Client: A tryptophan on a helix marks this site on the MRG domain of EAF3, a chromatin modification-related protein from Kluyveromyces lactis.

The target is: SHPKIHIKVPISLRSVLVDDWENVTKDRKLVQLPSERPIEHILSQFYADTSNSTSSVVEQAQLSEFLQGIKLYFNLSLGKLLLYRLERIQYAELLKAHSEKQYTEIYGIIHLLRLVTLLPEMMESSNVDDQTAKILVKQCDILLEWIAINIARKNFPVDPYINTSSQYEGVAL

The starting nanobody is: QVQLQESGGGLVQPGGSLRLSCAASGFTFSGYSMGWVRQAPGEGREWVSAISGNDVLKYYADSVKGRFTIARDNVKNTLYLLMDSLKSDDTAVYYCARPPTPLLYDSDEFDYWGQGTQVTVSS

Backbone model:
């Protein structure tokens, strides 16, 4: 049997993701990229904030490995799993313009949230053992709560959604 | 190989309730966002509701918010739409639909549809 993997997504972040879906798929808007606060910076801040409350070297190493895993999954999955149709042209243009950068240096909080909310499906398909899954779920819960708090306190900018032109929509859609 | 089969439609009085079901096979159901779309006579298709593969995120059209509830059972590979407080404007054929992007839902893009189930709301 496969245990169900459940993460706790704060209500405020669920609202962010529903608004994200509406902005992109209904309102034909795109997140402005490159991000003013790339995922690299967000995760570094999370590590710094969280490691001061961590008492052991083992826990710090586990946090570092978790965050490296998040970055790896983001870079590998962005183009195939984390983009709506309207975003595919923007993605291709960014790949050309910023070929020396990892996607975690270009994309910000919105696309990170898409990844984290999809991790349960990814873990179920990858045969992750129960103990590892529980550790990852706990770390995801902590990260999402930290993000929710920082968004509520306005501690980092959320990139704006911008309108697309009819020309862009004609090629993208 | 992908198959979607809707059921549970029927004739109901205004203010009534119905539960639609959609049995899914031929793909990894839990790995896909799923949606409901409806089509009234003489009109285009209108998306109604969608749910993420892990059922964390649920989306509703403004016309049905507060009255309809989407749900899924990933063990039984079944999608549901619980419709309450039905109005005559809800009369339509309801379709269960799967988007081509497995984890994200785009309401304008579907690669598979069921046959539909008729919902008629009249006194």
């Amino acid at each position: 049997s496969h245990p169900k993997i459940h993460i706790k997504v704060p209500i405020s972040l669920r609202s962010v993701l529903v608004d994200d879906w509406e902005n992109v798929t209904k309102d034909r808007k795109l997140v402005q990229l490159p991000s003013e606060r790339p995922i690299e910076h967000i995760l570094s801040q999370f590590y710094a904030d969280t490691s001061n409350s961590t008492s052991s070297v083992v826990e710090q190493a586990q946090l570092s490995e978790f965050l490296q895993g998040i970055k790896l999954y983001f870079n590998l999955s962005l183009g195939k799993l984390l983009l709506y149709r309207l975003e595919r042209i923007q993605y291709a243009e960014l790949l050309k313009a910023h070929s020396e950068k990892q996607y975690t240096e270009i994309y910000g909080i919105i696309h990170l949230l898409r990844l984290v909310t999809l991790l349960p499906e990814m873990m179920e398909s990858s045969n992750v053992d129960d103990q590892t899954a529980k550790i990852l779920v706990k770390q995801c819960d902590i990260l999402l709560e930290w993000i929710a708090i920082n968004i509520a306190r306005k501690n980092f900018p959320v990139d704006p959604y911008i309108n697309t032109s009819s020309q862009y929509e004609g090629v993208a859609l | 190989q992908v198959q979607l089969q809707e059921s549970g439609g029927g004739l109901v009085q205004p203010g009534g309730s119905l539960r639609l079901s959609c049995a899914a096979s031929g793909f990894t159901f839990s790995g896909y966002s799923m949606g409901w779309v409806r089509q009234a006579p003489g009109e285009g298709r209108e998306w109604v509701s969608a749910i993420s593969g892990n059922d964390v995120l649920k989306y509703y059209a403004d016309s049905v918010k507060g009255r309809f509830t989407i749900a899924r059972d990933n063990v039984k590979n079944t999608l549901y739409l619980l419709m309450d407080s039905l109005k005559s404007d809800d009369t339509a054929v309801y379709y269960c639909a799967r988007p081509p992007t497995p984890l994200l839902y785009d309401s304008d893009e579907f690669d598979y549809w069921g046959q539909g189930t008729q919902v008629t709301v009249s006194s």

How do they meet?

Consultant: That tryptophan, target W21, touches the binder's framework W47, CDR2 Y59 and CDR3 Y105. Numbering runs sequentially along each chain, and residues are the binder's unless I call them the target's. Every structure and outcome here is predicted rather than measured.

Client: Does the mutant with S30->N, V56->E and L57->D undermine what the starting design does well?

Consultant: Yes, predicted binding falls, with no reliable pose. In CDR2, V56 rested on target V9, and L57 on target R14 and L17, while CDR1's S30 hardly made contact. Acids probably suit that largely nonpolar patch poorly. The start remains the working design.

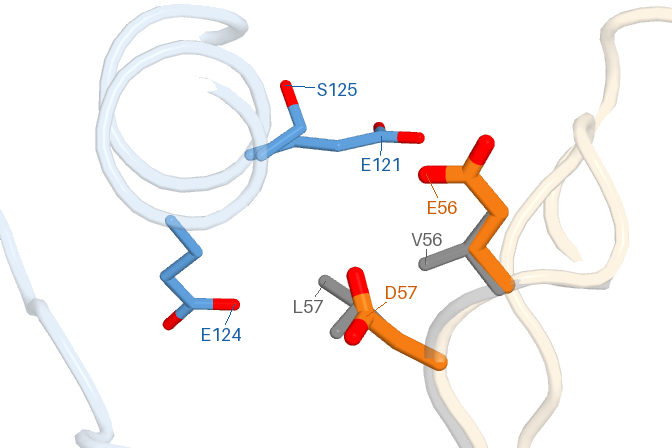
L57->D and V56->E with target E121, E124 and S125; old side chains are gray, new ones orange and target residues blue. In every panel, a dashed line is a polar contact in that particular model; the text follows the consensus of the predictions, so the two can differ.

Client: Do L104->I and D108->G weaken or strengthen the predicted association?

Consultant: Neither, so they aren't kept. In CDR3, residue 104 trades packing against target L82, L83 and Y84 for a backbone hydrogen bond to target W21, and glycine removes the salt bridge to target R28. The pose shifts, and new bridges to target K26 and E22 may compensate.

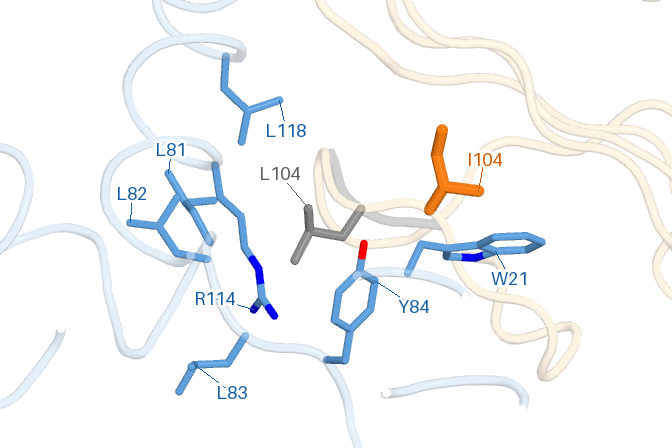
L104->I with target W21, L82, L83 and Y84.

Client: Gain, loss or no change from P102->F and E109->Q?

Consultant: A predicted loss, and the pose becomes uncertain. In CDR3, P102 only grazed target L81, while E109 formed a salt bridge with target R85. Neutral glutamine cannot replace that charge, though removing proline could also unsettle the loop.

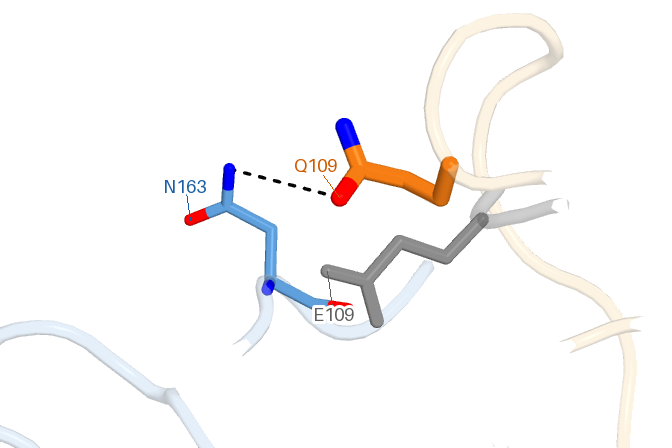
E109->Q with target N163.

Client: Consider T101->R and E109->D. Do they raise, lower or preserve predicted binding?

Consultant: They lower it, leaving no dependable pose. CDR3's T101 had no steady contact. The shorter aspartate may reach target R85 less well, but either mutation could be responsible.

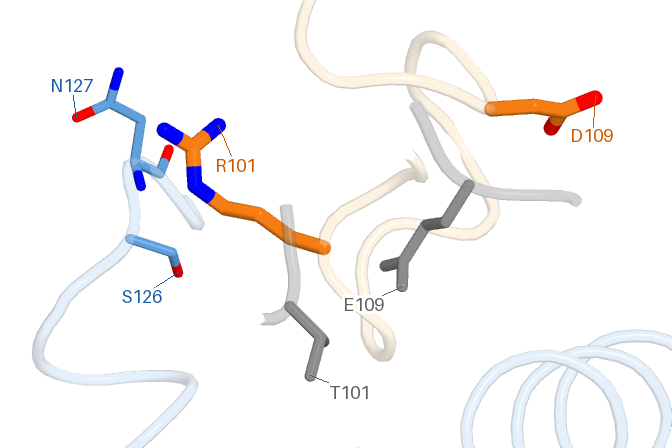
T101->R and E109->D with target S126 and N127.

Client: Do N54->R and L103->Y undermine the working design?

Consultant: No, the mutant is predicted to keep pace, but docks differently and isn't kept. CDR2's residue 54 leaves target T117 and E121 for target E65. CDR3's residue 103 leaves target L81, L118 and E121 for a patch around target L43, so this says little about the original site.

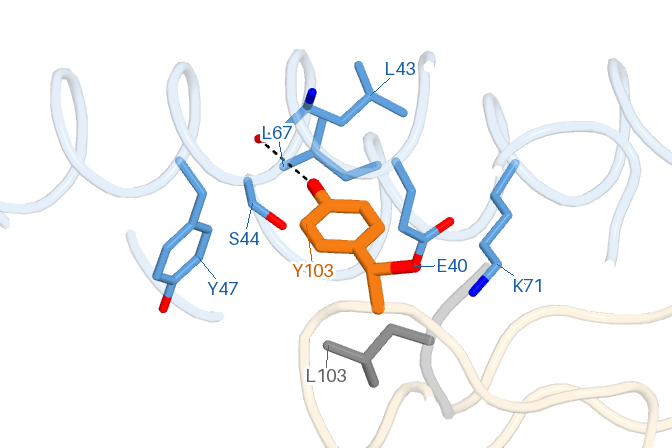
L103->Y with target E40, L43, S44 and L67.

Client: Do T101->R and Y105->F weaken or strengthen the modelled association?

Consultant: They strengthen it, and both join the working design. R101 finds no steady partner, and F105 keeps tyrosine's packing and backbone hydrogen bond with target W21, so the hydroxyl seems dispensable. K65 gains a bridge to target E22 while E109 loses packing on target R85. These contacts don't clearly explain the gain.

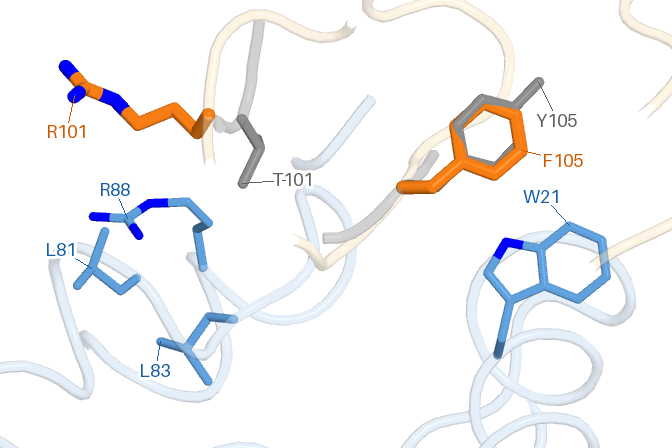
Y105->F and T101->R with target W21, L81, L83 and R88.

Client: Gain, loss or no change from S33->A, L103->G and S107->R?

Consultant: A large predicted gain, and all three carry forward. Where CDR3's S107 had no steady contact, arginine lies against target W21 and K26, and neighboring D106 now meets target T25. Arginine's long, flat-ended side chain suits aromatic rings, a plausible contribution. Residue 33 stays out of contact, and 103 only brushes the target before and after.

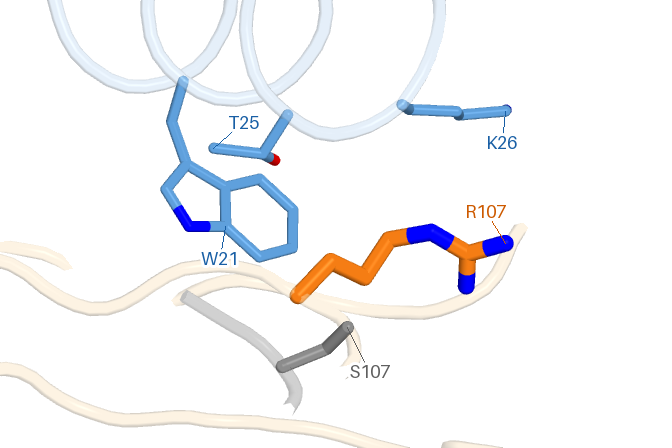
S107->R with target W21, T25 and K26.

Client: Consider G103->F and R107->E. Do they raise, lower or preserve predicted binding?

Consultant: They lower it sharply. F103 makes a backbone hydrogen bond to target E121, but E107 leaves target W21 and merely grazes target K26. F105 also loses its hydrogen bond to target W21, suggesting a disturbed fit around the tryptophan.

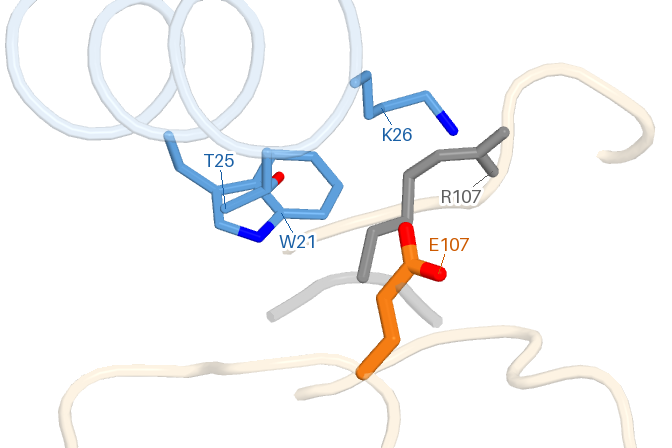
R107->E with target W21, T25 and K26.

Client: Do P100->R and E109->D undermine the working design?

Consultant: Yes, computed binding drops. CDR3's residue 100, previously without a steady partner, brings positive charge near target R88, probably unfavorably. The bridge from 109 moves from target R85 to target R88, and R107 slips off target W21.

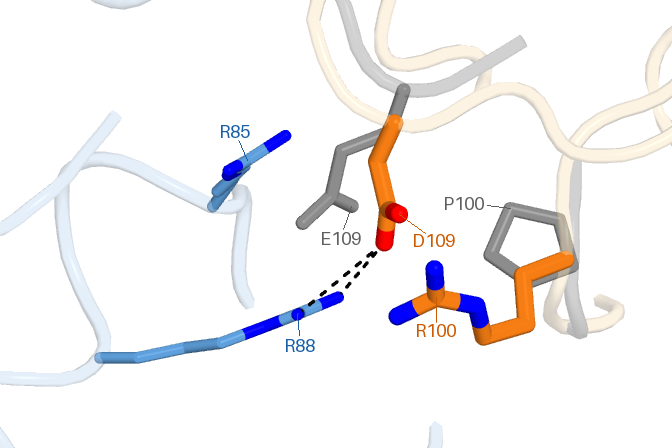
E109->D and P100->R with target R85 and R88.

Client: Do G31->L, S52->T and R107->E weaken or strengthen the predicted association?

Consultant: They weaken it. CDR1's residue 31 goes from grazing target E121 to packing against it and target E124, while CDR2's 52 stays unengaged. Glutamate at 107 scarcely reaches target W21 and K26, again suggesting that arginine's packing matters.

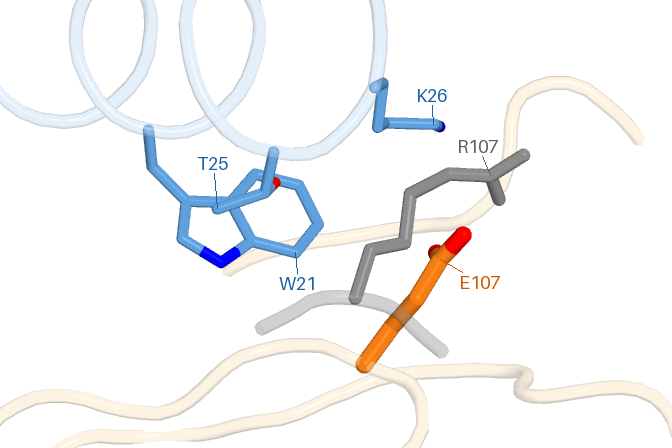
R107->E with target W21, T25 and K26.

Client: Gain, loss or no change from G53->R and L104->V?

Consultant: A predicted loss, which the contacts don't explain. CDR2's G53 only brushed target E121, whereas arginine bridges to it and meets target L118. V104 retains leucine's partners and adds target L81 and R114. Extra contacts need not mean a better fit.

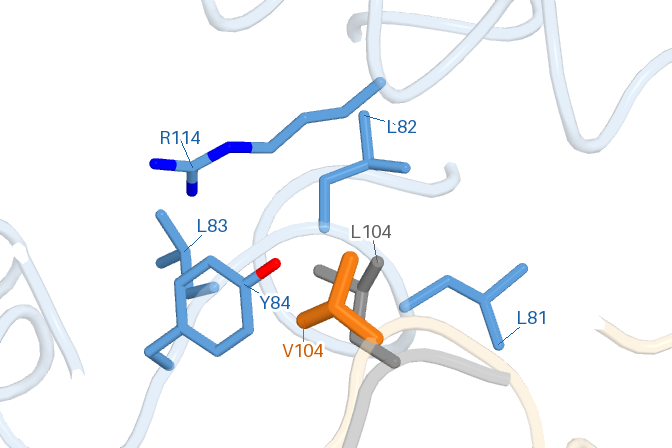
L104->V with target L81, L82, L83, Y84 and R114.

Client: Consider G31->L and G103->F. Do they raise, lower or preserve predicted binding?

Consultant: They raise it, and both enter the working design. The glycines hardly touched the target. Now L31 rests against target E121, and F103 nestles among target L81, L118, E121 and M122. Covering that mostly hydrophobic patch probably helps. Each mutation appeared earlier beside R107->E, which further implicates the glutamate in those losses.

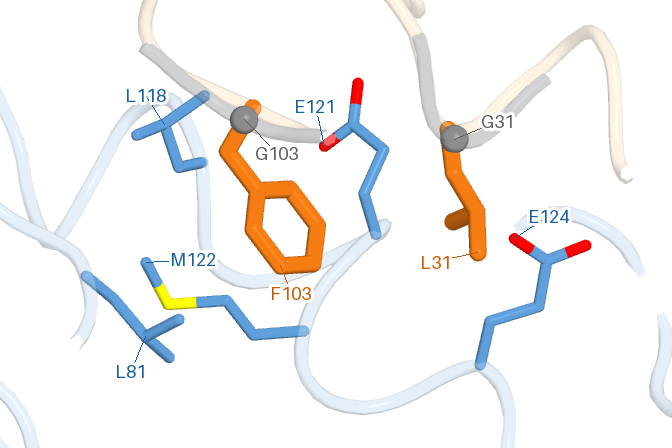
G103->F and G31->L with target L81, L118, E121 and M122.

Client: Do Y59->Q and F105->W undermine the working design?

Consultant: Yes, severely in the prediction. Both positions still touch target W21, and 59 retains target V18, but V56 and L57 lose target R14, and E109 loses its bridge to target R85. Removing one ring and enlarging another may distort how the binder sits.

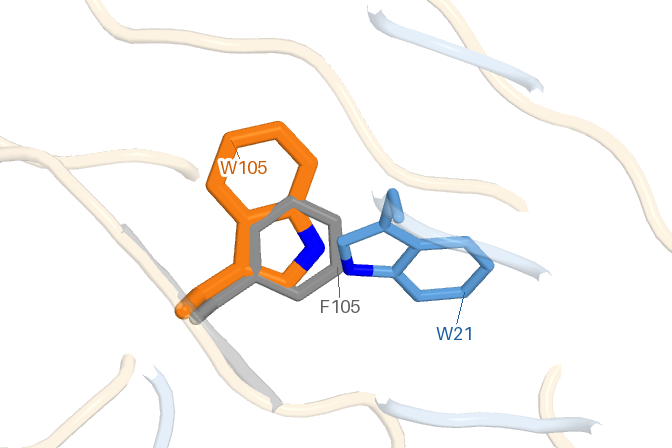
F105->W with target W21.

Client: Do L31->Y and N54->Y weaken or strengthen the modelled association?

Consultant: They weaken it slightly. Residue 31 moves from target E121 to target E124 and S125. Y54 spreads over more surface and hydrogen-bonds to target E124, but gives up asparagine's bond to the backbone of target T117. The compact polar residue may fit better.

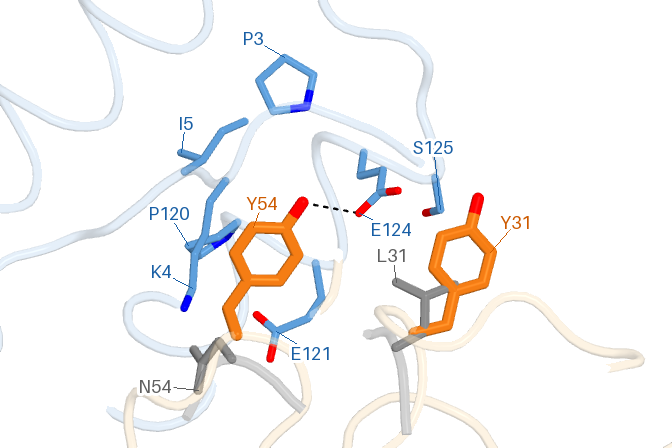
N54->Y and L31->Y with target K4, E121, E124 and S125.

Client: Gain, loss or no change from K58->R, F103->G and E109->D?

Consultant: A predicted loss. CDR2's residue 58 still skims target V18, and D109 keeps the bridge to target R85. Glycine vacates the patch around target L118, the likeliest cause, and L31 loses its hold on target E121.

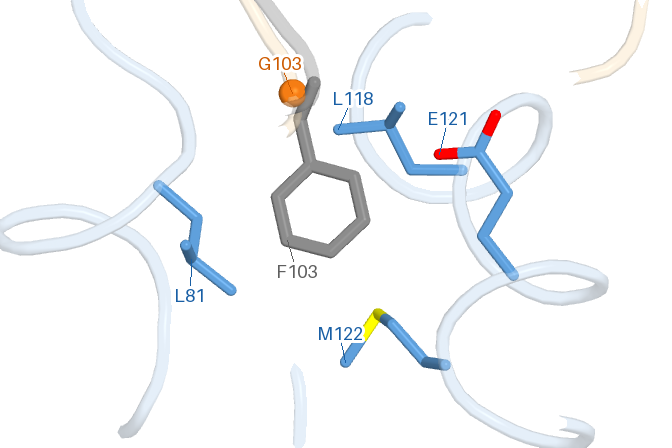
F103->G with target L81, L118, E121 and M122.

Client: Consider Y59->I and R101->W. Do they raise, lower or preserve predicted binding?

Consultant: They lower it greatly, and no trustworthy pose emerges. In the working design, Y59 lies against target V18 and W21, and R101 now hydrogen-bonds to the backbone of target L83. Losing either the ring or that bond could matter.

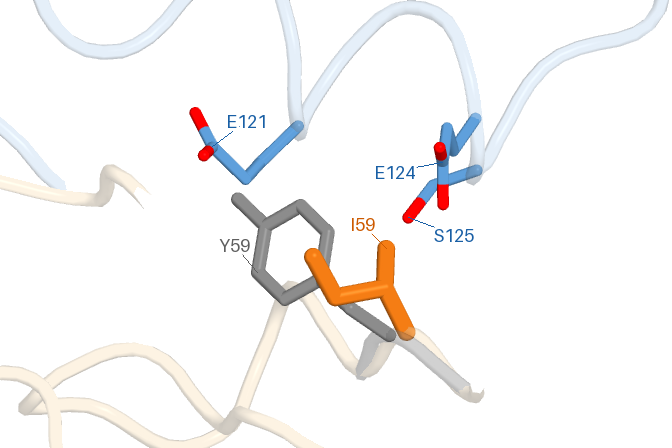
Y59->I with target E121, E124 and S125.

Client: Do R101->V and F105->L undermine the working design?

Consultant: Yes, predicted binding falls steeply. Valine removes a like charge near target R88, but also the bond to target L83. L105 keeps its backbone bond to target W21 yet loses the packing, suggesting leucine cannot stand in for the ring.

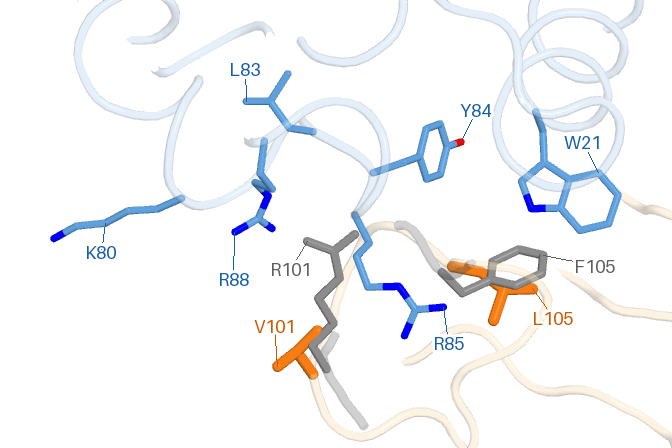
F105->L and R101->V with target W21, L83 and R88.

Client: Which design comes out best overall?

Consultant: The one carrying G31->L, S33->A, T101->R, L103->F, Y105->F and S107->R. It is predicted to bind far better than the start, with a confidently modelled interface.

Its sequence is: QVQLQESGGGLVQPGGSLRLSCAASGFTFSLYAMGWVRQAPGEGREWVSAISGNDVLKYYADSVKGRFTIARDNVKNTLYLLMDSLKSDDTAVYYCARPPRPFLFDRDEFDYWGQGTQVTVSS

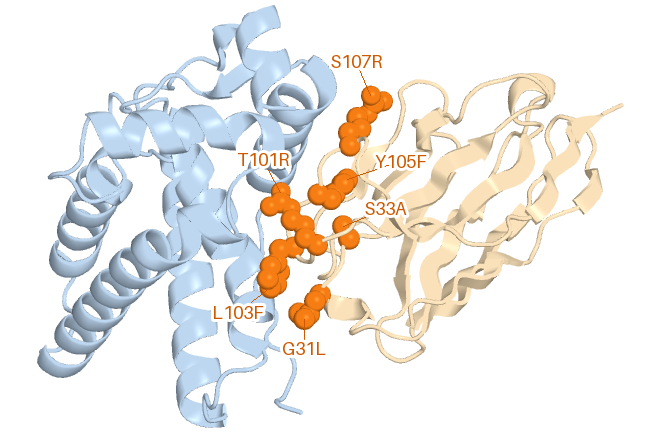
The final complex, target pale blue and binder pale orange, with side chains that differ from the start as orange spheres.

Client: What does this target want from a binder?

Consultant: The predictions favor surrounding target W21 with aromatic W47, Y59 and F105, plus arginine at 107. They favor hydrophobic F103 and L104 against target L81 through Y84 and L118, and nonpolar V56 and L57 around target R14. Polar anchors complete the interface: N54 to target T117 and E121, R101 to the backbone of target L83, and E109 to target R85.

They disfavor mutants with acids at 56, 57 or 107, no ring at 59, tryptophan or leucine at 105, or a replacement for E109. Because the mutations come in groups, each single-position preference remains an inference.